# Nanobody variants against a DUF1488 domain-containing protein

The target was a DUF1488 domain-containing protein from Burkholderiales.

Target sequence: MSTEAFFHDDSGTVRFWVQLDQGHIGAMVRKETLHYRFHPQGVNDDPLATYRDHAAEIDSAVRRRVAAGSAEPILLRDGDIAPRPGAGTGR

Starting nanobody, numbered sequentially along the chain: EVQLVESGGGLVQPGGSLTLSCAASGFTFSSYVMAWYRQAPGKKRELVAYITISPSTSYMKSVKGRFTISRDNAKNSVYLQMNSLRAEDTAVYYCAALGDSTFDRYWGQGTLVTVSS

Backbone model:
Amino acid sequence: MSTEAFFHDDSGTVRFWVQLDQGHIGAMVRKETLHYRFHPQGVNDDPLATYRDHAAEIDSAVRRRVAAGSAEPILLRDGDIAPRPGAGTGR
Amino acid sequence: EVQLVESGGGLVQPGGSLTLSCAASGFTFSSYVMAWYRQAPGKKRELVAYITISPSTSYMKSVKGRFTISRDNAKNSVYLQMNSLRAEDTAVYYCAALGDSTFDRYWGQGTLVTVSS
């Protein structure tokens, strides 16, 4: 996970860096995307804390976008971290 | 060549104040988010405060109300005014430049702040 992650108020995004096999890639995710995925019932949730709590999942989504050919900067979309069909019920 | 040079660190008593400065060169200063990070011995580096190009500011919870970040684009400088210092503020403080539309990152060498009675 990135200890250098920060929340960029002007754009409403958490900005962070994901380690790849060689080097790092910059990425960002909107606070609304984090809220809808991880805290849909919450109030005053902290987008940066949400990133840190879920960094493994979020960073994996960035790596999938890179593998699919996306270039820096990676802007994660709602669909990049949406619950998979059956994931929440296939426990 | 990009340079970020911090100054203003030192030894101060609890409740005291310090002003940190960071002089920047080698890039278009006004196009970068500027930040202060700190690292205490044995701990991970943590974000203290940042200031965007708009500007807007943000602070970690433990320093909000005590620390103030500011920038002077004409002098290519960012400042951290630290008031009401506590022992837990003891750390090496690093200036950072973060590209607003890019993901370039530049770091200073750090300046030591020690808060001790």
């Amino acid at each position: 996970m990135s200890t250098e992650a920060f929340f960029h108020d002007d754009s409403g995004t958490v900005r962070f860096w994901v380690q790849l096999d060689q080097g790092h890639i910059g990425a960002m995710v909107r606070k609304e995307t984090l809220h809808y995925r991880f805290h849909p019932q919450g109030v005053n949730d902290d987008p940066l804390a949400t990133y840190r709590d879920h960094a493994a999942e979020i960073d994996s989504a960035v790596r999938r976008r890179v593998a699919a050919g996306s270039a820096e900067p990676i802007l994660l979309r709602d669909g990049d971290i949406a619950p998979r069909p059956g994931a929440g019920t296939g426990r | 060549e990009v340079q970020l040079v911090e100054s203003g660190g030192g030894l101060v008593q609890p409740g005291g104040s310090l002003t940190l400065s960071c002089a920047a060169s080698g890039f278009t200063f006004s196009s970068y988010v500027m930040a202060w990070y700190r690292q205490a011995p044995g701990k991970k580096r943590e974000l203290v405060a940042y200031i965007t190009i708009s500007p807007s500011t943000s602070y970690m919870k433990s320093v909000k109300g005590r620390f103030t970040i500011s920038r002077d684009n004409a002098k290519n400088s960012v400042y951290l005014q630290m008031n009401s210092l506590r022992a837990e503020d003891t750390a090496v403080y690093y200036c950072a430049a973060l590209g607003d539309s890019t993901f370039d990152r530049y770091w200073g060498q750090g300046t030591l702040v020690t808060v001790s009675s």

All structures and outcomes described here were computed predictions, and none was measured at the bench.

## S58N and D100G

According to the model, S58N with D100G likely enhanced binding over the starting design. In the binder's CDR2, Ser58 had made no stable contact, whereas Asn58 grazed target Leu48 and Arg52. In CDR3, Gly100 gave up the packing and hydrogen bond between Asp100 and target His8 but kept the backbone hydrogen bond to target Arg15.

Elsewhere, binder Tyr50 settled against target Leu48, binder Thr52 gained a hydrogen bond to target Asp9, and binder Ser54 lost its bond to target Asp10. Neither swap could be credited alone, and the pair became the incumbent.

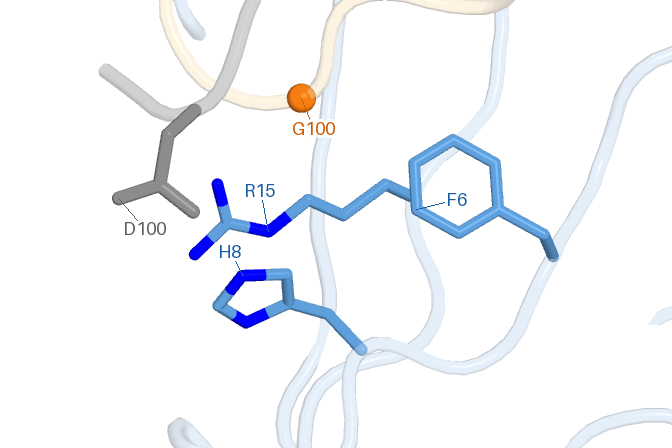
The D100G swap beside target Phe6, His8 and Arg15, with the old side chain in gray, the new residue in orange and the target residues in blue. In every panel, a dashed line is a polar contact in that particular model; the text follows the consensus of the predictions, so the two can differ.

## I53T and G100D

The binder was changed by I53T and G100D, and what followed was a predicted enhancement of binding. Binder position 53 made no lasting contact as either residue. The restored Asp100 hydrogen-bonded to target His8, lay against Phe6 and His8, and retained the backbone bond to Arg15, while binder Thr52 lost its bond to target Asp9. The aspartate's contacts offered a plausible explanation, although its effect was not isolated. Both swaps were carried forward.

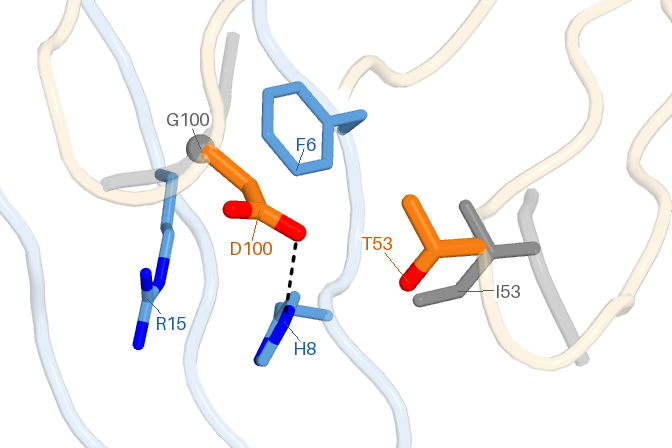
The G100D and I53T swaps, with target Phe6, His8 and Arg15.

## T52Q

Against the target, T52Q made for an essentially unchanged binder in the prediction. Binder Thr52 had only brushed target Phe7 and Asp9. The longer glutamine hydrogen-bonded to the backbone of both, and also packed against Asp9 and bonded to its side chain. The cost of ordering and desolvating a flexible amide may have offset these additions. The incumbent kept Thr52.

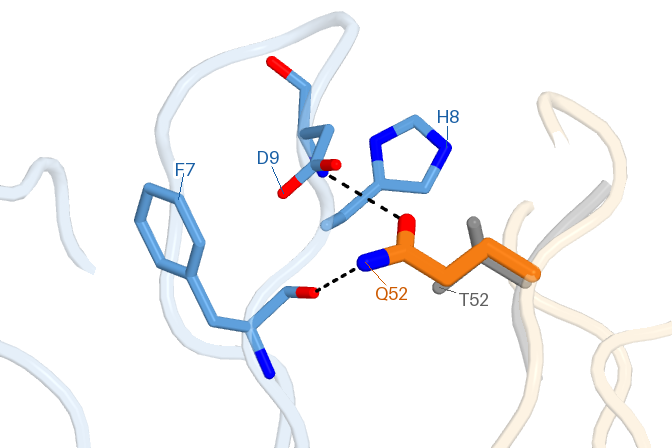
The T52Q swap, with target Phe7, His8 and Asp9.

## G99S and D100L

The modelled grip of the candidate carrying G99S and D100L was looser than the incumbent's. Binder Ser99 lost the faint contact that glycine had made with target Trp17. Leu100 rested on target Phe6, His8 and Arg15 and kept the backbone bond to Arg15, but its hydrocarbon side chain could not hydrogen-bond to His8.

Binder Leu98 also came away from target Trp17, and binder Trp107 from target Glu4, as framework hydrogen bonds rearranged around target Thr3 and Glu4. Either swap may have contributed, and neither was kept.

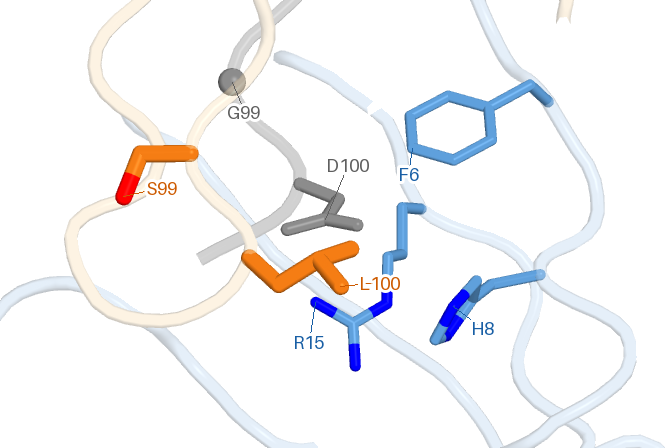
The D100L and G99S swaps, with target Phe6, His8 and Arg15.

## T102R and R105I

With T102R and R105I on the binder, computed affinity fell sharply relative to the incumbent. Binder Thr102 had merely skimmed target Glu72, whereas Arg105 had packed against target Glu4 and Trp17 and formed a salt bridge with Glu4. The candidate could not be placed reliably, so its contacts were unknown. Loss of the salt bridge seemed the likelier cause, though the swaps were not separated. Both were dropped.

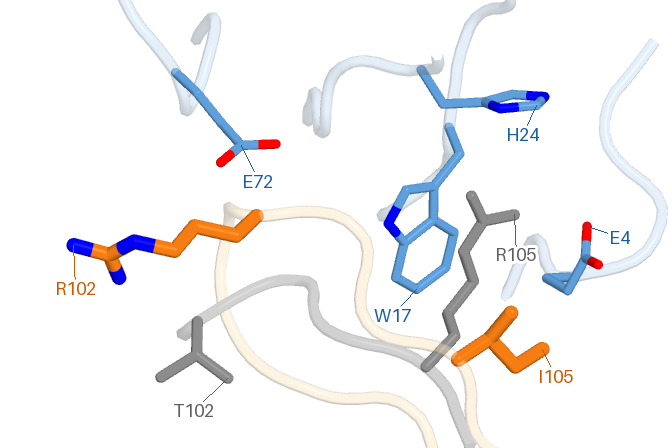
The R105I and T102R candidate laid onto the incumbent's pose, with target Glu4, Trp17, His24 and Glu72.

## V33F and L98R

In the screen, V33F with L98R was predicted to weaken binding greatly. Binder Val33 in CDR1 and Leu98 in CDR3 had both sat against target Phe6, with Leu98 also reaching Trp17. No dependable arrangement emerged for the candidate. A larger ring at position 33 might have crowded this aromatic patch, or a charge at position 98 might have been costly to bury there. The incumbent stood.

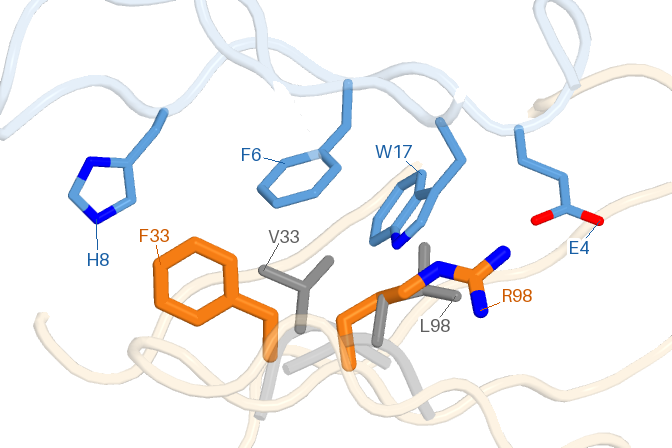
The L98R and V33F swaps, with target Glu4, Phe6, His8 and Trp17.

## D104W

By the model's account, D104W likely diminished binding by a wide margin. Binder Asp104 had only a marginal contact with target Trp17, and the tryptophan found no consistent partner. Binder Asp100 lost its packing on target Phe6, binder Trp107 left target Glu4, and binder Tyr37 moved its hydrogen bond from the backbone of target Thr3 to that of Glu4. Contacts at the swapped position did not explain so large a loss; the aspartate may instead have supported the shape of CDR3. It was retained.

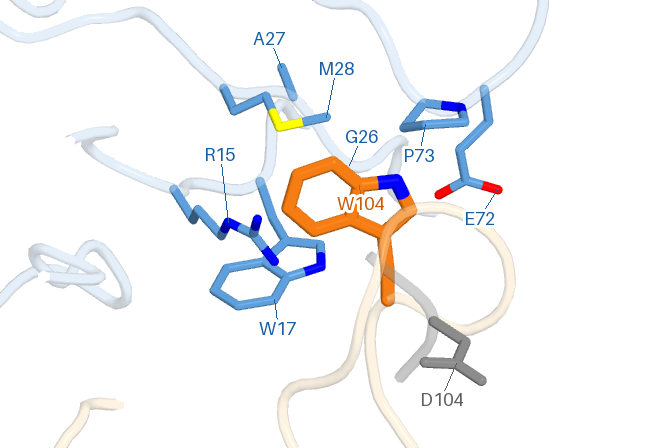
The D104W swap, with the old binder laid onto the new pose near target Arg15, Trp17, Gly26, Ala27, Met28, Glu72 and Pro73.

## S31F and R105Q

The binder received S31F and R105Q, and the predicted consequence was severely impaired binding. Binder Ser31 had no regular contact with the target, and the candidate's position was too uncertain to assign any to Phe31 or Gln105. Glutamine is polar but lacks the charge with which Arg105 had paired with target Glu4. This could account for the result, although a contribution from Phe31 was not excluded. Neither swap was adopted.

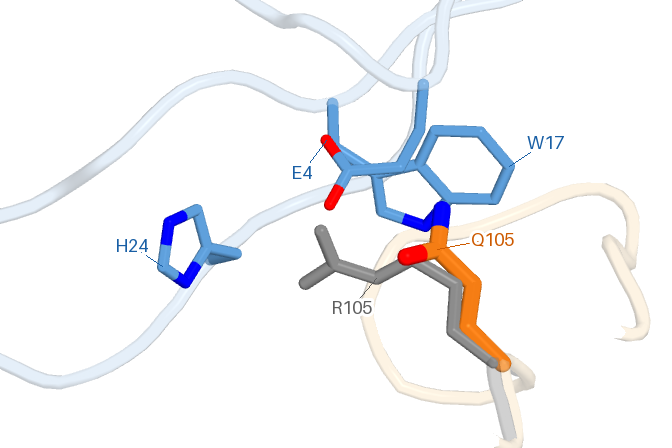
The R105Q swap laid onto the incumbent's pose, with target Glu4, Trp17 and His24.

## F103E

F103E made for a far worse predicted binder against this target. Binder Phe103 had nestled among target Arg15, Trp17, Gly26, Ala27 and Pro73, with its backbone hydrogen-bonded to Trp17. With glutamate there, the model did not settle on a complex. The swap presumably removed broad ring packing and put a charge on a largely nonpolar surface, which the nearby target Arg15 did not appear to offset. Phe103 stayed.

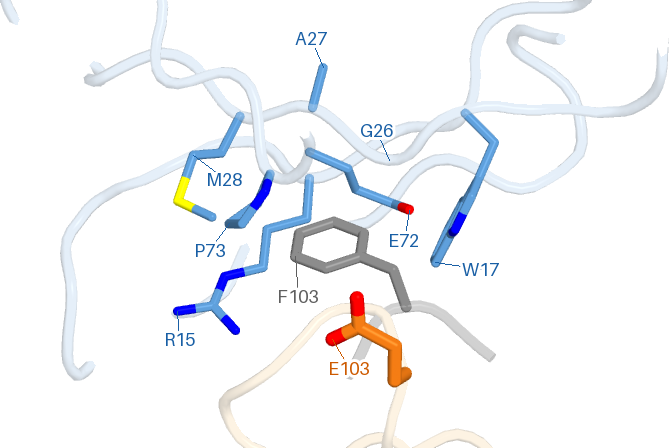
The F103E swap, with target Arg15, Trp17, Gly26, Ala27, Met28, Glu72 and Pro73.

## Y50F and D100E

With Y50F and D100E, the candidate's expected hold on the target was looser than before. Binder Phe50 still covered target Phe6 and Leu48 but lacked the hydroxyl that had bonded to the backbone of target Phe7. Binder Glu100 reproduced the aspartate's contacts with target Phe6, His8 and Arg15.

Binder Asn58 moved onto target Leu48, and binder Tyr37 lost its bond to the backbone of target Thr3. The missing hydroxyl was a reasonable suspect, but the longer acid may also have carried a cost. Both swaps were set aside.

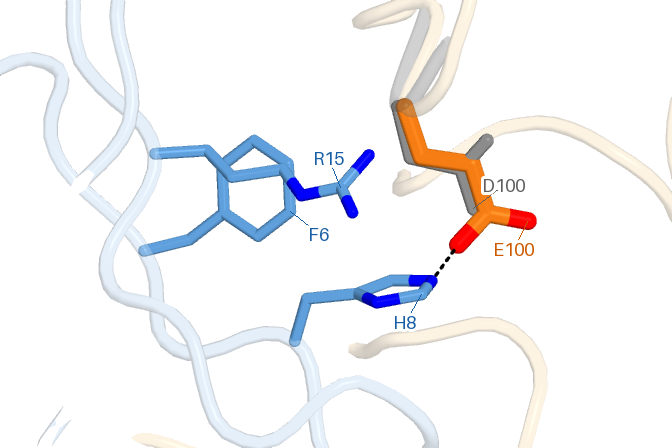
The D100E swap, with target Phe6, His8 and Arg15.

## R105F

With R105F on the binder, predicted affinity dropped far below the incumbent's, and no trustworthy binding geometry was obtained. Phenylalanine could in principle have packed against target Trp17, as Arg105 had, but could not replace the salt bridge to target Glu4. Made alone, this swap pointed directly to the importance of the arginine, which was kept.

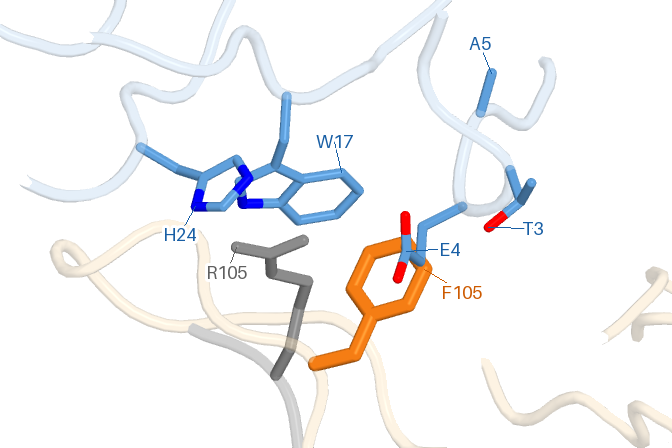
The R105F candidate laid onto the incumbent's pose, with target Thr3, Glu4, Ala5, Trp17 and His24.

## R105L

The screen predicted that R105L would weaken binding substantially. The candidate's placement was unresolved. Leucine can mimic the aliphatic stem of arginine but not its reach or charged tip, suggesting that a nonpolar side chain was insufficient beside target Glu4 and Trp17. The incumbent was unchanged.

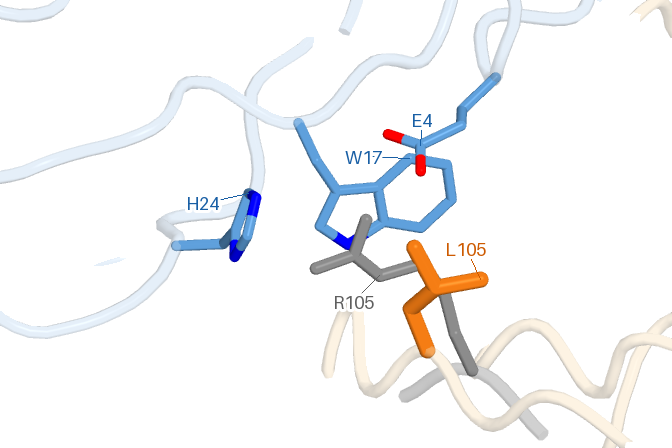
The R105L swap, with target Glu4, Trp17 and His24.

## L98F

Judging from the model, L98F likely had little effect on binding. Binder Leu98 had lain against target Phe6 and Trp17, whereas Phe98 lay against Glu4 and Trp17. The position appeared to accept a larger hydrophobic residue by trading one packing partner for another. Leu98 remained in the incumbent.

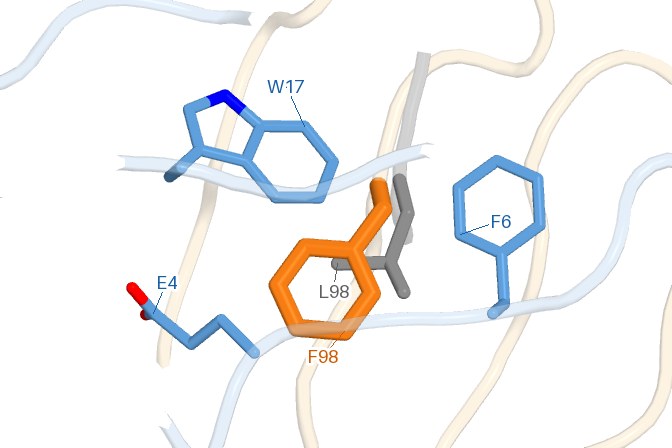
The L98F swap, with target Glu4, Phe6 and Trp17.

## S101R

The binder was altered by S101R, and computed binding was enhanced. Serine and arginine at this CDR3 position each made only glancing contact with target Arg15, so direct contacts did not explain the gain. An effect on loop conformation or longer-range electrostatics was possible. This candidate became the incumbent.

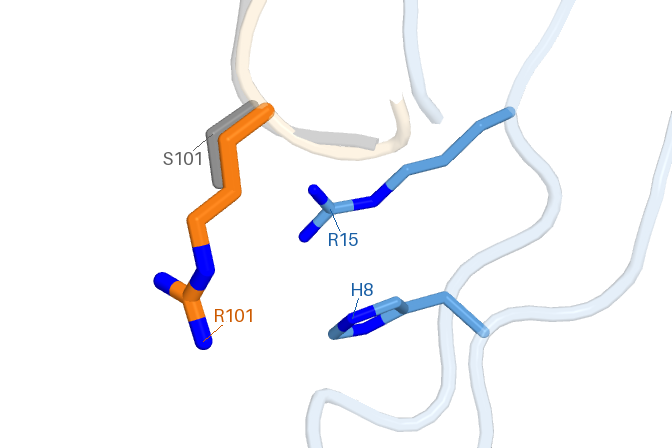
The S101R swap, with target His8 and Arg15.

## N58S and T102S

Together, N58S and T102S made for a much poorer binder in the model. Returning binder position 58 to serine removed a light contact with target Leu48, and binder Ser102 grazed target Arg15 where threonine had grazed Glu72. These small changes did not account for the size of the loss. The result was consistent with a benefit from Asn58, but that position was never varied alone. Neither swap was retained.

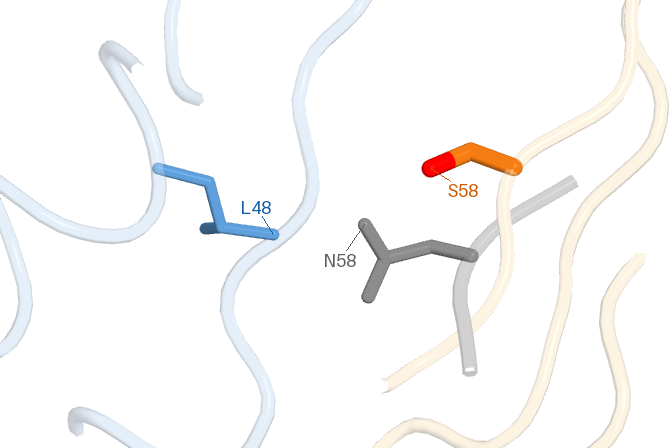
The N58S swap, with target Leu48.

## R105M

The R105M candidate's predicted grip was far looser than the incumbent's, and its orientation on the target could not be established. Methionine is long and flexible like arginine, but neutral. The loss suggested that a similar shape beside target Trp17 could not compensate for the missing charge opposite target Glu4. The swap was discarded.

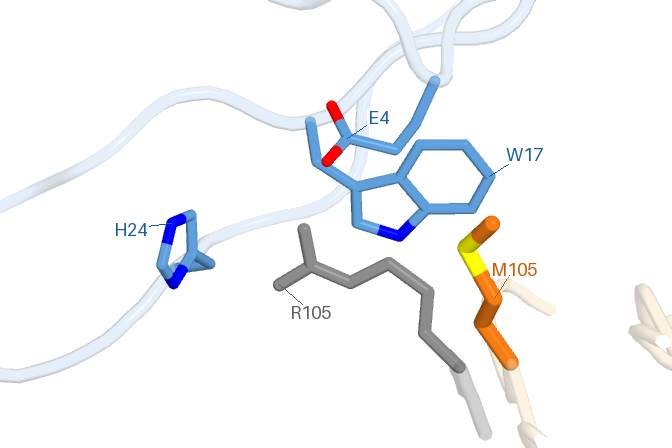
The R105M swap, with target Glu4, Trp17 and His24.

## L98M and R105L

With L98M and R105L on the binder, modelled affinity decreased steeply relative to the incumbent. Binder Met98 kept contact with target Phe6 and Trp17 but lost the packing on Glu4 that Leu98 made in this incumbent. Binder Leu105 still lay against target Glu4 and Trp17, without the salt bridge, and binder Tyr37 lost its packing and hydrogen bond with target Thr3. As with the other swaps at position 105, the result suggested that packing could not stand in for charge pairing. The incumbent was kept.

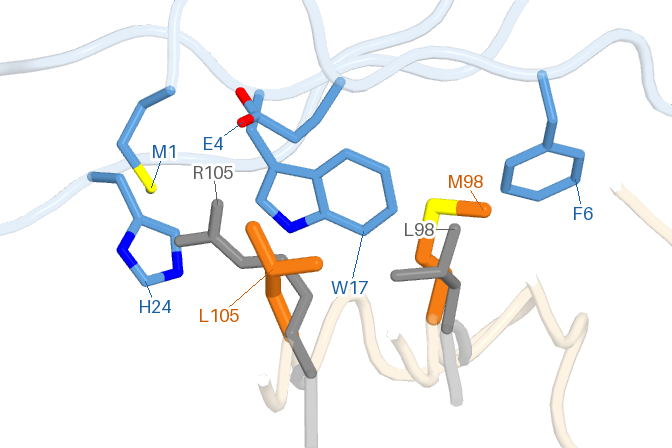
The R105L and L98M swaps, with target Met1, Glu4, Phe6, Trp17 and His24.

## I53T, S58N and S101R combined

The best design was the incumbent established by S101R. It differed from the start by I53T, S58N and S101R, with position 100 back at aspartate. It was predicted to bind far better than the starting nanobody, and its interface was modelled with confidence.

Final sequence: EVQLVESGGGLVQPGGSLTLSCAASGFTFSSYVMAWYRQAPGKKRELVAYITTSPSTNYMKSVKGRFTISRDNAKNSVYLQMNSLRAEDTAVYYCAALGDRTFDRYWGQGTLVTVSS

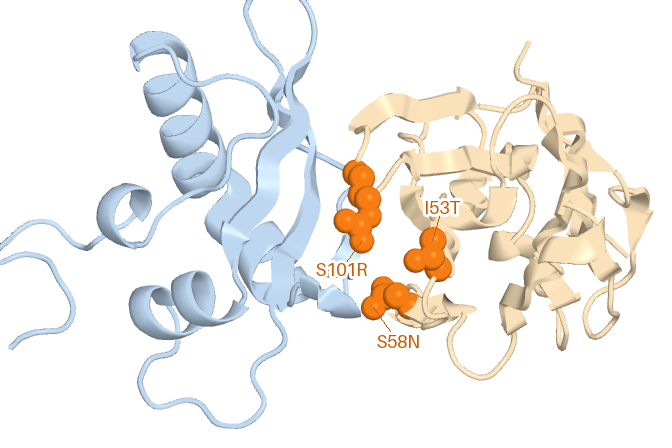
The whole final complex, with the target in pale blue, the binder in pale orange and the side chains that differ from the start as orange spheres.

## What the predictions favored

The predictions favored a binder that covered target Phe6 and Trp17 with hydrophobic side chains and paired with the polar groups around them. CDR3 carried much of this interface. The clearest preferences were for phenylalanine at binder position 103 and for arginine at 105, where every neutral replacement gave up the charge opposite target Glu4 and fared far worse. Position 98 accepted leucine or phenylalanine. The best candidate also had Asp100 bonded to target His8, a compact Val33 on target Phe6, and Tyr50 bonded to the backbone of target Phe7, although these positions were varied only in pairs. Binder framework residues Tyr37, Arg45 and Trp107 gathered around target Glu4, with Arg45 also forming a salt bridge to it.

At the binder's periphery, the predictions favored Arg101 and Asp104 and, less certainly, Asn58 and Thr102, despite their sparse contacts. Thr53 had no demonstrated role of its own, and extra hydrogen bonds from position 52 brought no net gain. The changes to avoid were a neutral residue at 105, an acid at 103 and a bulky aromatic at 104, along with the pairs V33F with L98R, N58S with T102S, G99S with D100L, and Y50F with D100E.